User: The target is an HPt domain-containing protein from Clostridium.

Target sequence: MKFRFICYTDAMIRLQGDNVLFFNLLKKFSESYVEYIKRIEFLINNSDYMEAYEVVHLIKGTAANLSMKSLEVVSEKLCYALSDADEVAIESYLVKFKREFQYVLDEIKEYLSVGGDL

Starting minibinder: SEEERIERLARELAEELRKAAFRYMKEGEPTDEELDAIARIVKEAGYSLGRVFEKLESEDAFVFAAIFPPVRARM

In silico complex, binder last:
């Protein structure tokens, strides 16, 4: 398979070549996505923007550590929108955030299905 | 039993990762003692580290990824 949304080369540099660790971390990421999306949506719907910021900021940091650059960028933009309480920007970037999260999830599922073989 | 060992190591690793996460947020990096404790657990897990990770909550596993380089250096 070929990665489009996760930079395997950058991830291996960050993880010092430990591809078993990378596999397990991506598996954890994919298992958690529904929980994170539901939590973020719930908090935003209740105007709990500071709490939503904290969850999105965690995902931004995780995306950075796992070399998911497009998801990292959109997570940062959603963080800014939440910190500003900019409801129009929040709605727009939440849609983009969910889409980028799904792209990454689909790529992880493909990677896991081939046992981490490239 | 090996199952009991894996469950114990997962609980211990989660506890140490939460301490390291708190320190990382407050002071920018974990203490030497926290990193040493995590490294010892990883060494003890050995070939079963993947099974230990399966029992971690996702947030704990992601903290480990963030602090992996200094932990690896102590192994």
């Amino acid at each position: 398979m070929k990665f489009r949304f996760i930079c395997y080369t950058d991830a291996m540099i960050r993880l010092q070549g430990d591809n078993v660790l990378f596999f397990n971390l991506l598996k954890k990421f994919s298992e958690s996505y529904v929980e994170y999306i539901k939590r973020i949506e719930f908090l935003i719907n209740n105007s709990d923007y500071m709490e939503a910021y904290e969850v999105v900021h965690l995902i931004k940091g995780t995306a950075a550590n796992l070399s998911m650059k497009s998801l990292e960028v959109v997570s940062e933009k959603l963080c800014y929108a939440l910190s500003d309480a900019d409801e129009v920007a929040i709605e727009s970037y939440l849609v983009k955030f969910k889409r980028e999260f799904q792209y990454v999830l689909d790529e992880i599922k493909e990677y896991l299905s081939v046992g981490g073989d490239l | 039993s090996e199952e009991e060992r894996i469950e114990r190591l997962a609980r211990e690793l989660a506890e140490e990762l939460r301490k390291a996460a708190f320190r990382y947020m407050k002071e920018g990096e974990p203490t030497d003692e926290e990193l040493d404790a995590i490294a010892r657990i990883v060494k003890e897990a050995g070939y079963s580290l993947g099974r230990v990770f399966e029992k971690l909550e996702s947030e704990d596993a992601f903290v480990f990824a963030a602090i992996f380089p200094p932990v690896r250096a102590r192994m």

All structures and binding outcomes discussed here are computed predictions, not measurements. In the first round, what does F53Y do to the binder?

Model: F53, in the binder's third helix, rests against target L21 and L25, and its backbone hydrogen-bonds to target K28. The tyrosine variant ranks lower, so the starting sequence remains the working design. The variant cannot be placed reliably on the target, leaving no contacts to explain the result. Possibly the added hydroxyl is unwelcome beside two leucines.

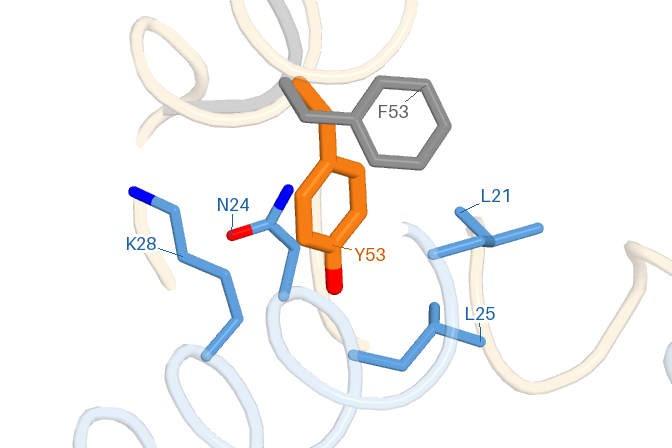
F53Y beside target L21, N24, L25 and K28, with the old side chain in gray, the new one in orange and target residues in blue. Only one of the repeated predictions is pictured each time, with dashes for its possible hydrogen bonds; only those that persist from model to model count as bonds in the text.

User: What about F53D at the same position?

Model: This replaces the ring lying on target L21 and L25 with a short, charged side chain. It is predicted to be deleterious and is not kept. Again the binding geometry is uncertain, though both results suggest that this patch prefers a nonpolar partner.

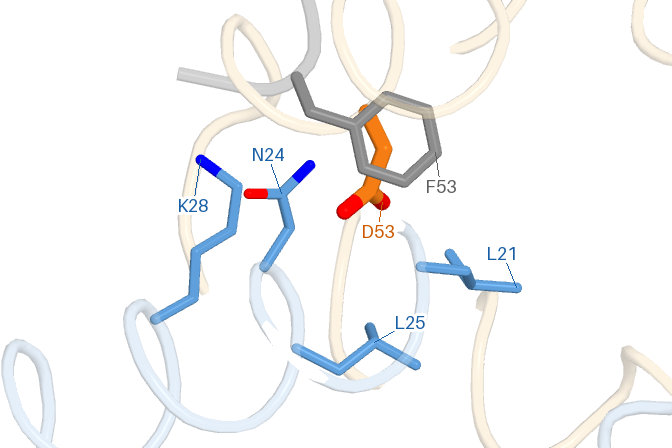
F53D with target L21, N24, L25 and K28.

User: How does F62V fare?

Model: F62, in the binder's fourth helix, touches target K28, F29, Y36 and T62. The variant is expected to be a much stronger binder and becomes the working design. Valine keeps target F29, Y36 and T62, trades K28 for L58, and makes a backbone hydrogen bond to T62. Binder S58 loses its hydrogen bond to target S32, but Y24, M25 and K26 in the first helix gain contacts with target L58, V55 and E54, respectively. The smaller side chain probably lets both helices settle against the target.

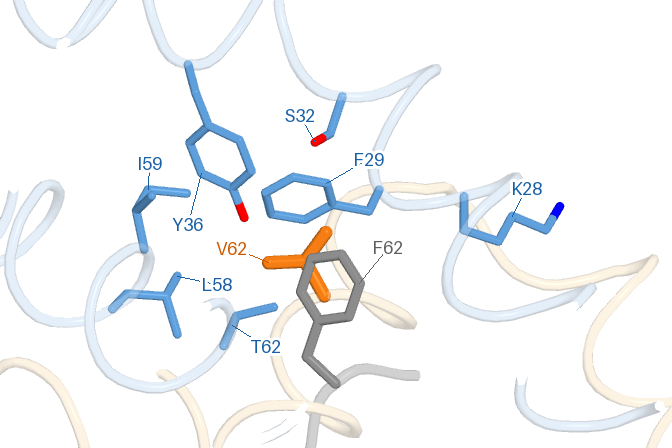
F62V among target K28, F29, Y36, L58 and T62.

User: What happens with E59D?

Model: Binder E59, also in the fourth helix, lies against target Y36 and forms a salt bridge with target R39. Shortening it is predicted to be neutral, so E59 stays. Aspartate gives up the salt bridge but hydrogen-bonds to Y36. Meanwhile binder F68 gains target R14 and N65, and binder S58 loses its packing against target E31. These gains and losses may roughly cancel.

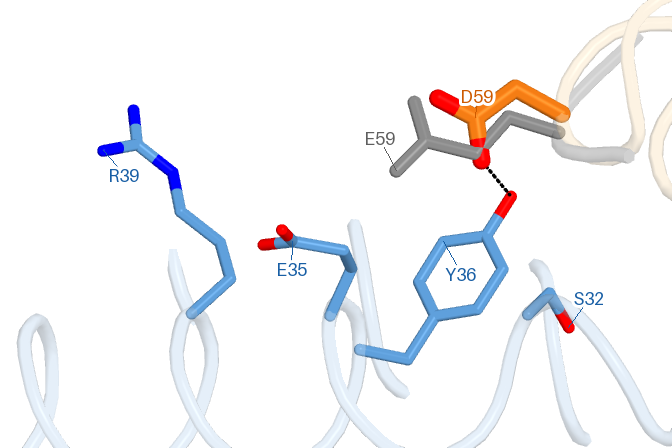
E59D near target S32, E35, Y36 and R39.

User: And Y24E, in the first helix?

Model: Binder Y24 leans on target H57 and L58. With glutamate there, the design ranks far lower, and the change is dropped. The new residue only grazes H57, and the salt bridge from binder E59 to target R39 disappears too. The ring likely supplies a broad packing surface that a flexible, charged side chain cannot replace.

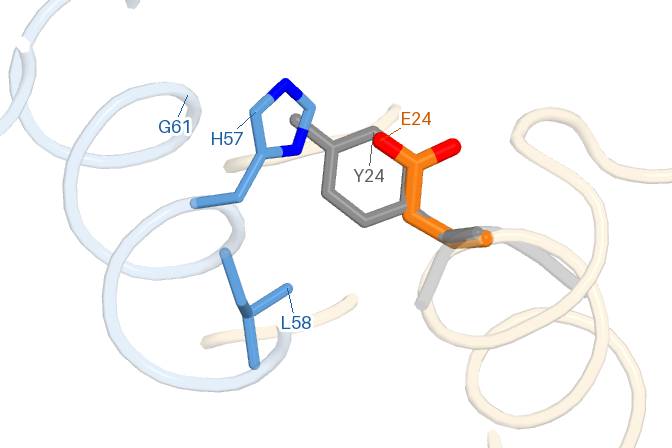
Y24E alongside target H57, L58 and G61.

User: What does M25W do next door?

Model: Binder M25 contacts target E54 and V55. Tryptophan is predicted to be strongly deleterious, so methionine remains. The new ring touches target E54 but misses V55. Binder K26 loses both its packing and its salt bridge with target E54, and binder S58 loses target S32. A rigid, bulky ring seems unable to follow the surface as methionine does.

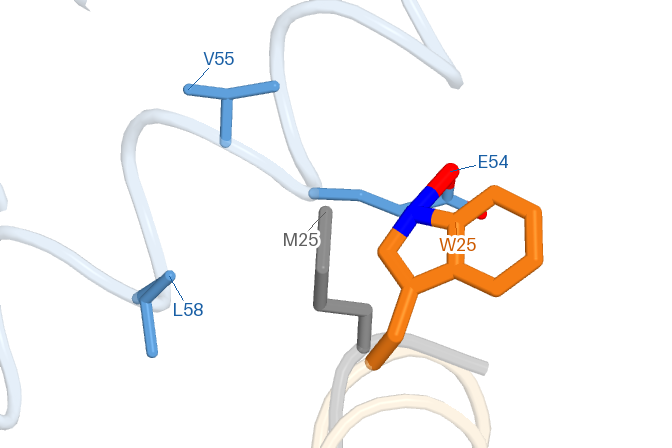
M25W with target E54, V55 and L58.

User: How does E59F compare with the working design?

Model: It removes the glutamate that meets target Y36 and pairs with target R39. The result is expected to be a far weaker binder and is set aside. Phenylalanine merely brushes target Y36 and L58. Binder S58 loses its packing against target E31 and S32, and binder A66 shifts from target T62 to G61. Since aspartate is tolerated, this site probably favors an acidic group that can make a polar contact with either R39 or Y36.

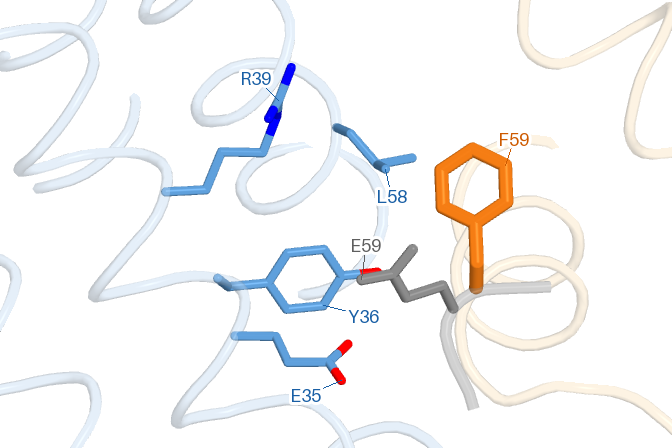
E59F beside target E35, Y36, R39 and L58.

User: What is the prediction for V62Q?

Model: Binder V62 sits among target F29, Y36, L58 and T62, with a backbone hydrogen bond to T62. Glutamine ranks much lower, and valine is retained. Although glutamine adds a hydrogen bond to T62, it stops packing against L58 and T62. Among other shifts, binder M25 moves from target V55 to L58, and binder A65 loses target L66. Taken with the phenylalanine result, this suggests a pocket suited to something both compact and nonpolar.

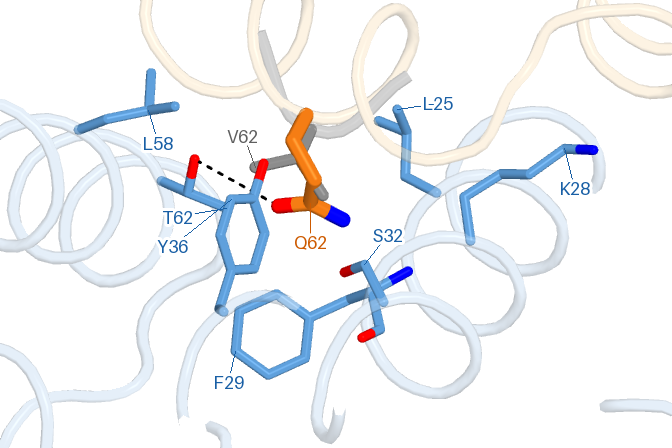
V62Q amid target F29, S32, Y36, L58 and T62.

User: What about R72F?

Model: R72, toward the end of the binder's fourth helix, touches Q16 in a target loop. This change is predicted to be beneficial and joins F62V in the working design. Phenylalanine keeps Q16 and adds target L15, while binder F68 gains target R14 and N65. Binder S58 and A66 lose packing against target E31 and T62, respectively. Covering L15 with a hydrophobic ring plausibly outweighs those losses.

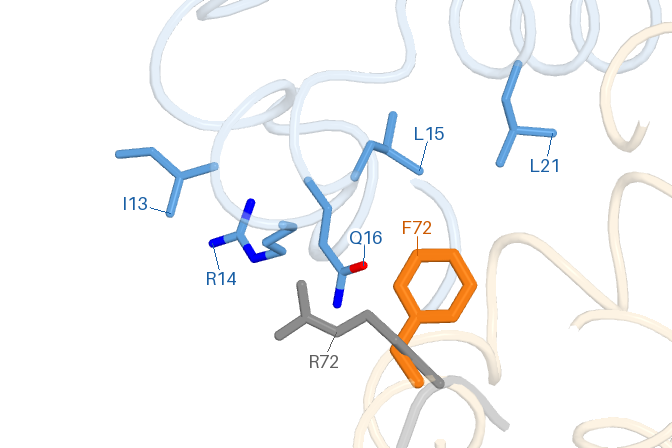
R72F near target R14, L15, Q16 and L21.

User: How does a round with F53V turn out?

Model: In the working design, binder F53 still rests on target L21 and L25. Valine ranks higher and is carried forward with F62V/R72F. It keeps both leucines and also meets target N24, as does the neighboring binder E54. Unlike tyrosine or aspartate, valine is wholly nonpolar, and its smaller size may let the third helix sit closer.

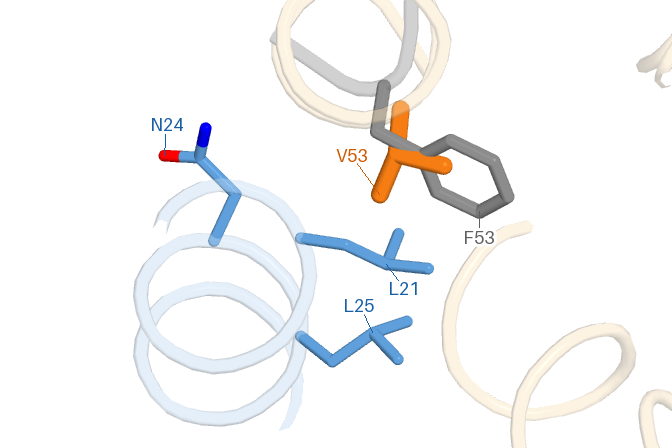
F53V against target L21, N24 and L25.

User: And G50S, a turn earlier in that helix?

Model: Binder G50 hydrogen-bonds through its backbone to target N24. The serine variant ranks about the same, so glycine stays. Serine preserves that bond and adds contacts with target V20 and L21. Farther away, binder A66 and P69 gain target T62 and R14, while binder F72 loses target Q16. The added contacts do not explain the unchanged ranking.

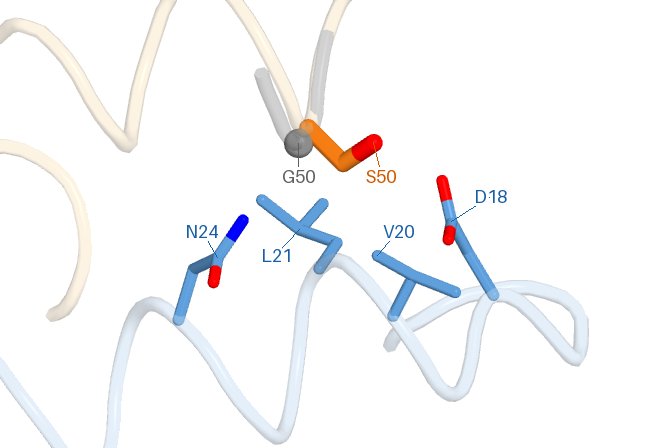
G50S with target D18, V20, L21 and N24.

User: What does F68V do?

Model: Binder F68, in the fourth helix, spans target R14, L15 and N65. Valine is predicted to be neutral and is not adopted. It retains only L15, while binder A65 picks up target L25. The full reach of the aromatic ring appears dispensable.

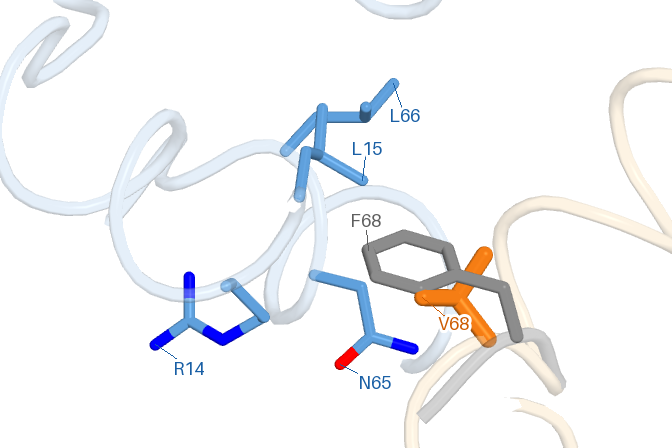
F68V beside target R14, L15, N65 and L66.

User: And F68L?

Model: Leucine replaces the same ring over target R14, L15 and N65. This variant is expected to bind about as well, leaving the working design unchanged. Leucine makes only glancing contact with target L15, L25 and N65, and binder F72 loses target Q16. Close packing here seems to matter little.

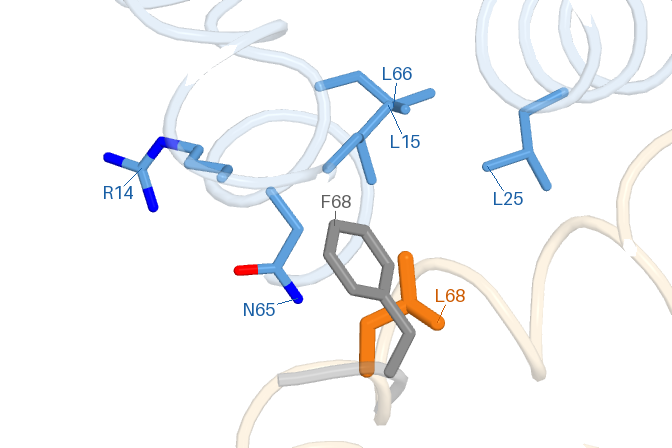
F68L near target R14, L15, L25 and N65.

User: What about F68D?

Model: Here an acid replaces the ring that meets target R14, L15 and N65. The variant is expected to be a weaker binder, so F68 stays. Like leucine, aspartate skims target L15, L25 and N65, and binder F72 again loses target Q16. Contacts alone therefore do not separate the two. The likely difference is the cost of placing a charge beside leucines, even with target R14 nearby.

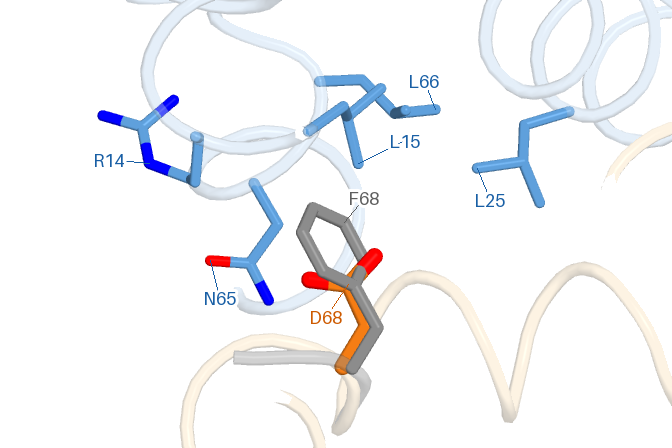
F68D with target R14, L15, L25 and N65.

User: How does S58A fare?

Model: Binder S58, early in the fourth helix, touches target K28 and S32 and hydrogen-bonds to target E31. Alanine ranks roughly level with it, and serine is kept. Alanine still contacts all three residues without the hydrogen bond. The hydroxyl probably adds little, perhaps because water competes for the same interaction.

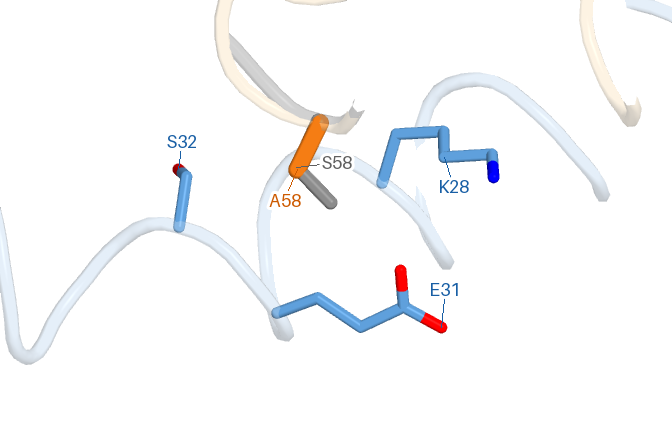
S58A alongside target K28, E31 and S32.

User: What happens with A65I?

Model: Binder A65, midway along the fourth helix, nestles against target T62 and L66, with a backbone hydrogen bond to target N65. Isoleucine is predicted to be highly deleterious and is discarded. It keeps those contacts, and both it and binder F64 gain target L25. However, binder M25, S58 and V62 lose target V55, K28 and F29, respectively. The extra bulk may act as a wedge, loosening the interface elsewhere.

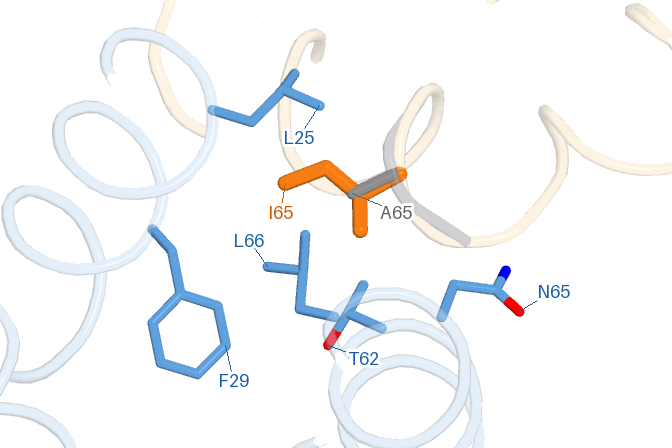
A65I among target L25, F29, T62, N65 and L66.

User: Which design ranks highest overall?

Model: The F53V/F62V/R72F design does. It is expected to be a much stronger binder than the start, and its interface is predicted with confidence.

Its sequence: SEEERIERLARELAEELRKAAFRYMKEGEPTDEELDAIARIVKEAGYSLGRVVEKLESEDAVVFAAIFPPVFARM

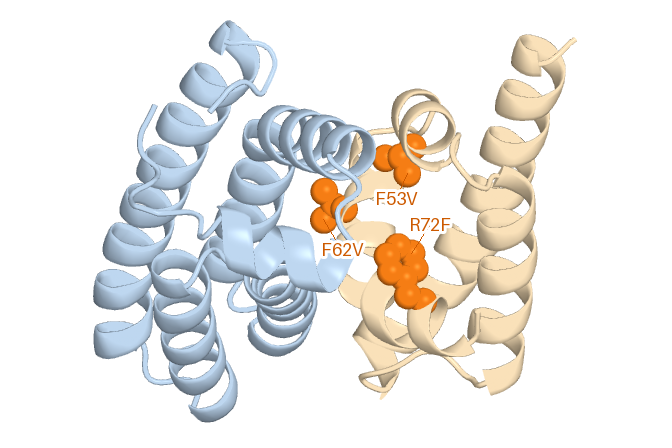
The whole final complex, with the target in pale blue, the binder in pale orange and the F53V/F62V/R72F side chains as orange spheres.

User: What does this target want from a binder?

Model: The predictions favor compact nonpolar side chains at the center: binder V62 among target F29, Y36, L58 and T62, binder A65 against target T62 and L66, and binder V53 on target L21 and L25. Around them, they favor binder Y24 and M25 along the target helix from E54 to L58, an acid at binder position 59 facing target Y36 and R39, and binder F72 over target L15. Binder position 68 accepts several hydrophobic sizes, while positions 50 and 58 tolerate the small swaps tried.

On the binder, the predictions argue against extra bulk at 25, 62 or 65, polar or charged groups at 53 or 62, an acid at 24 or 68, and a hydrophobic ring at 59.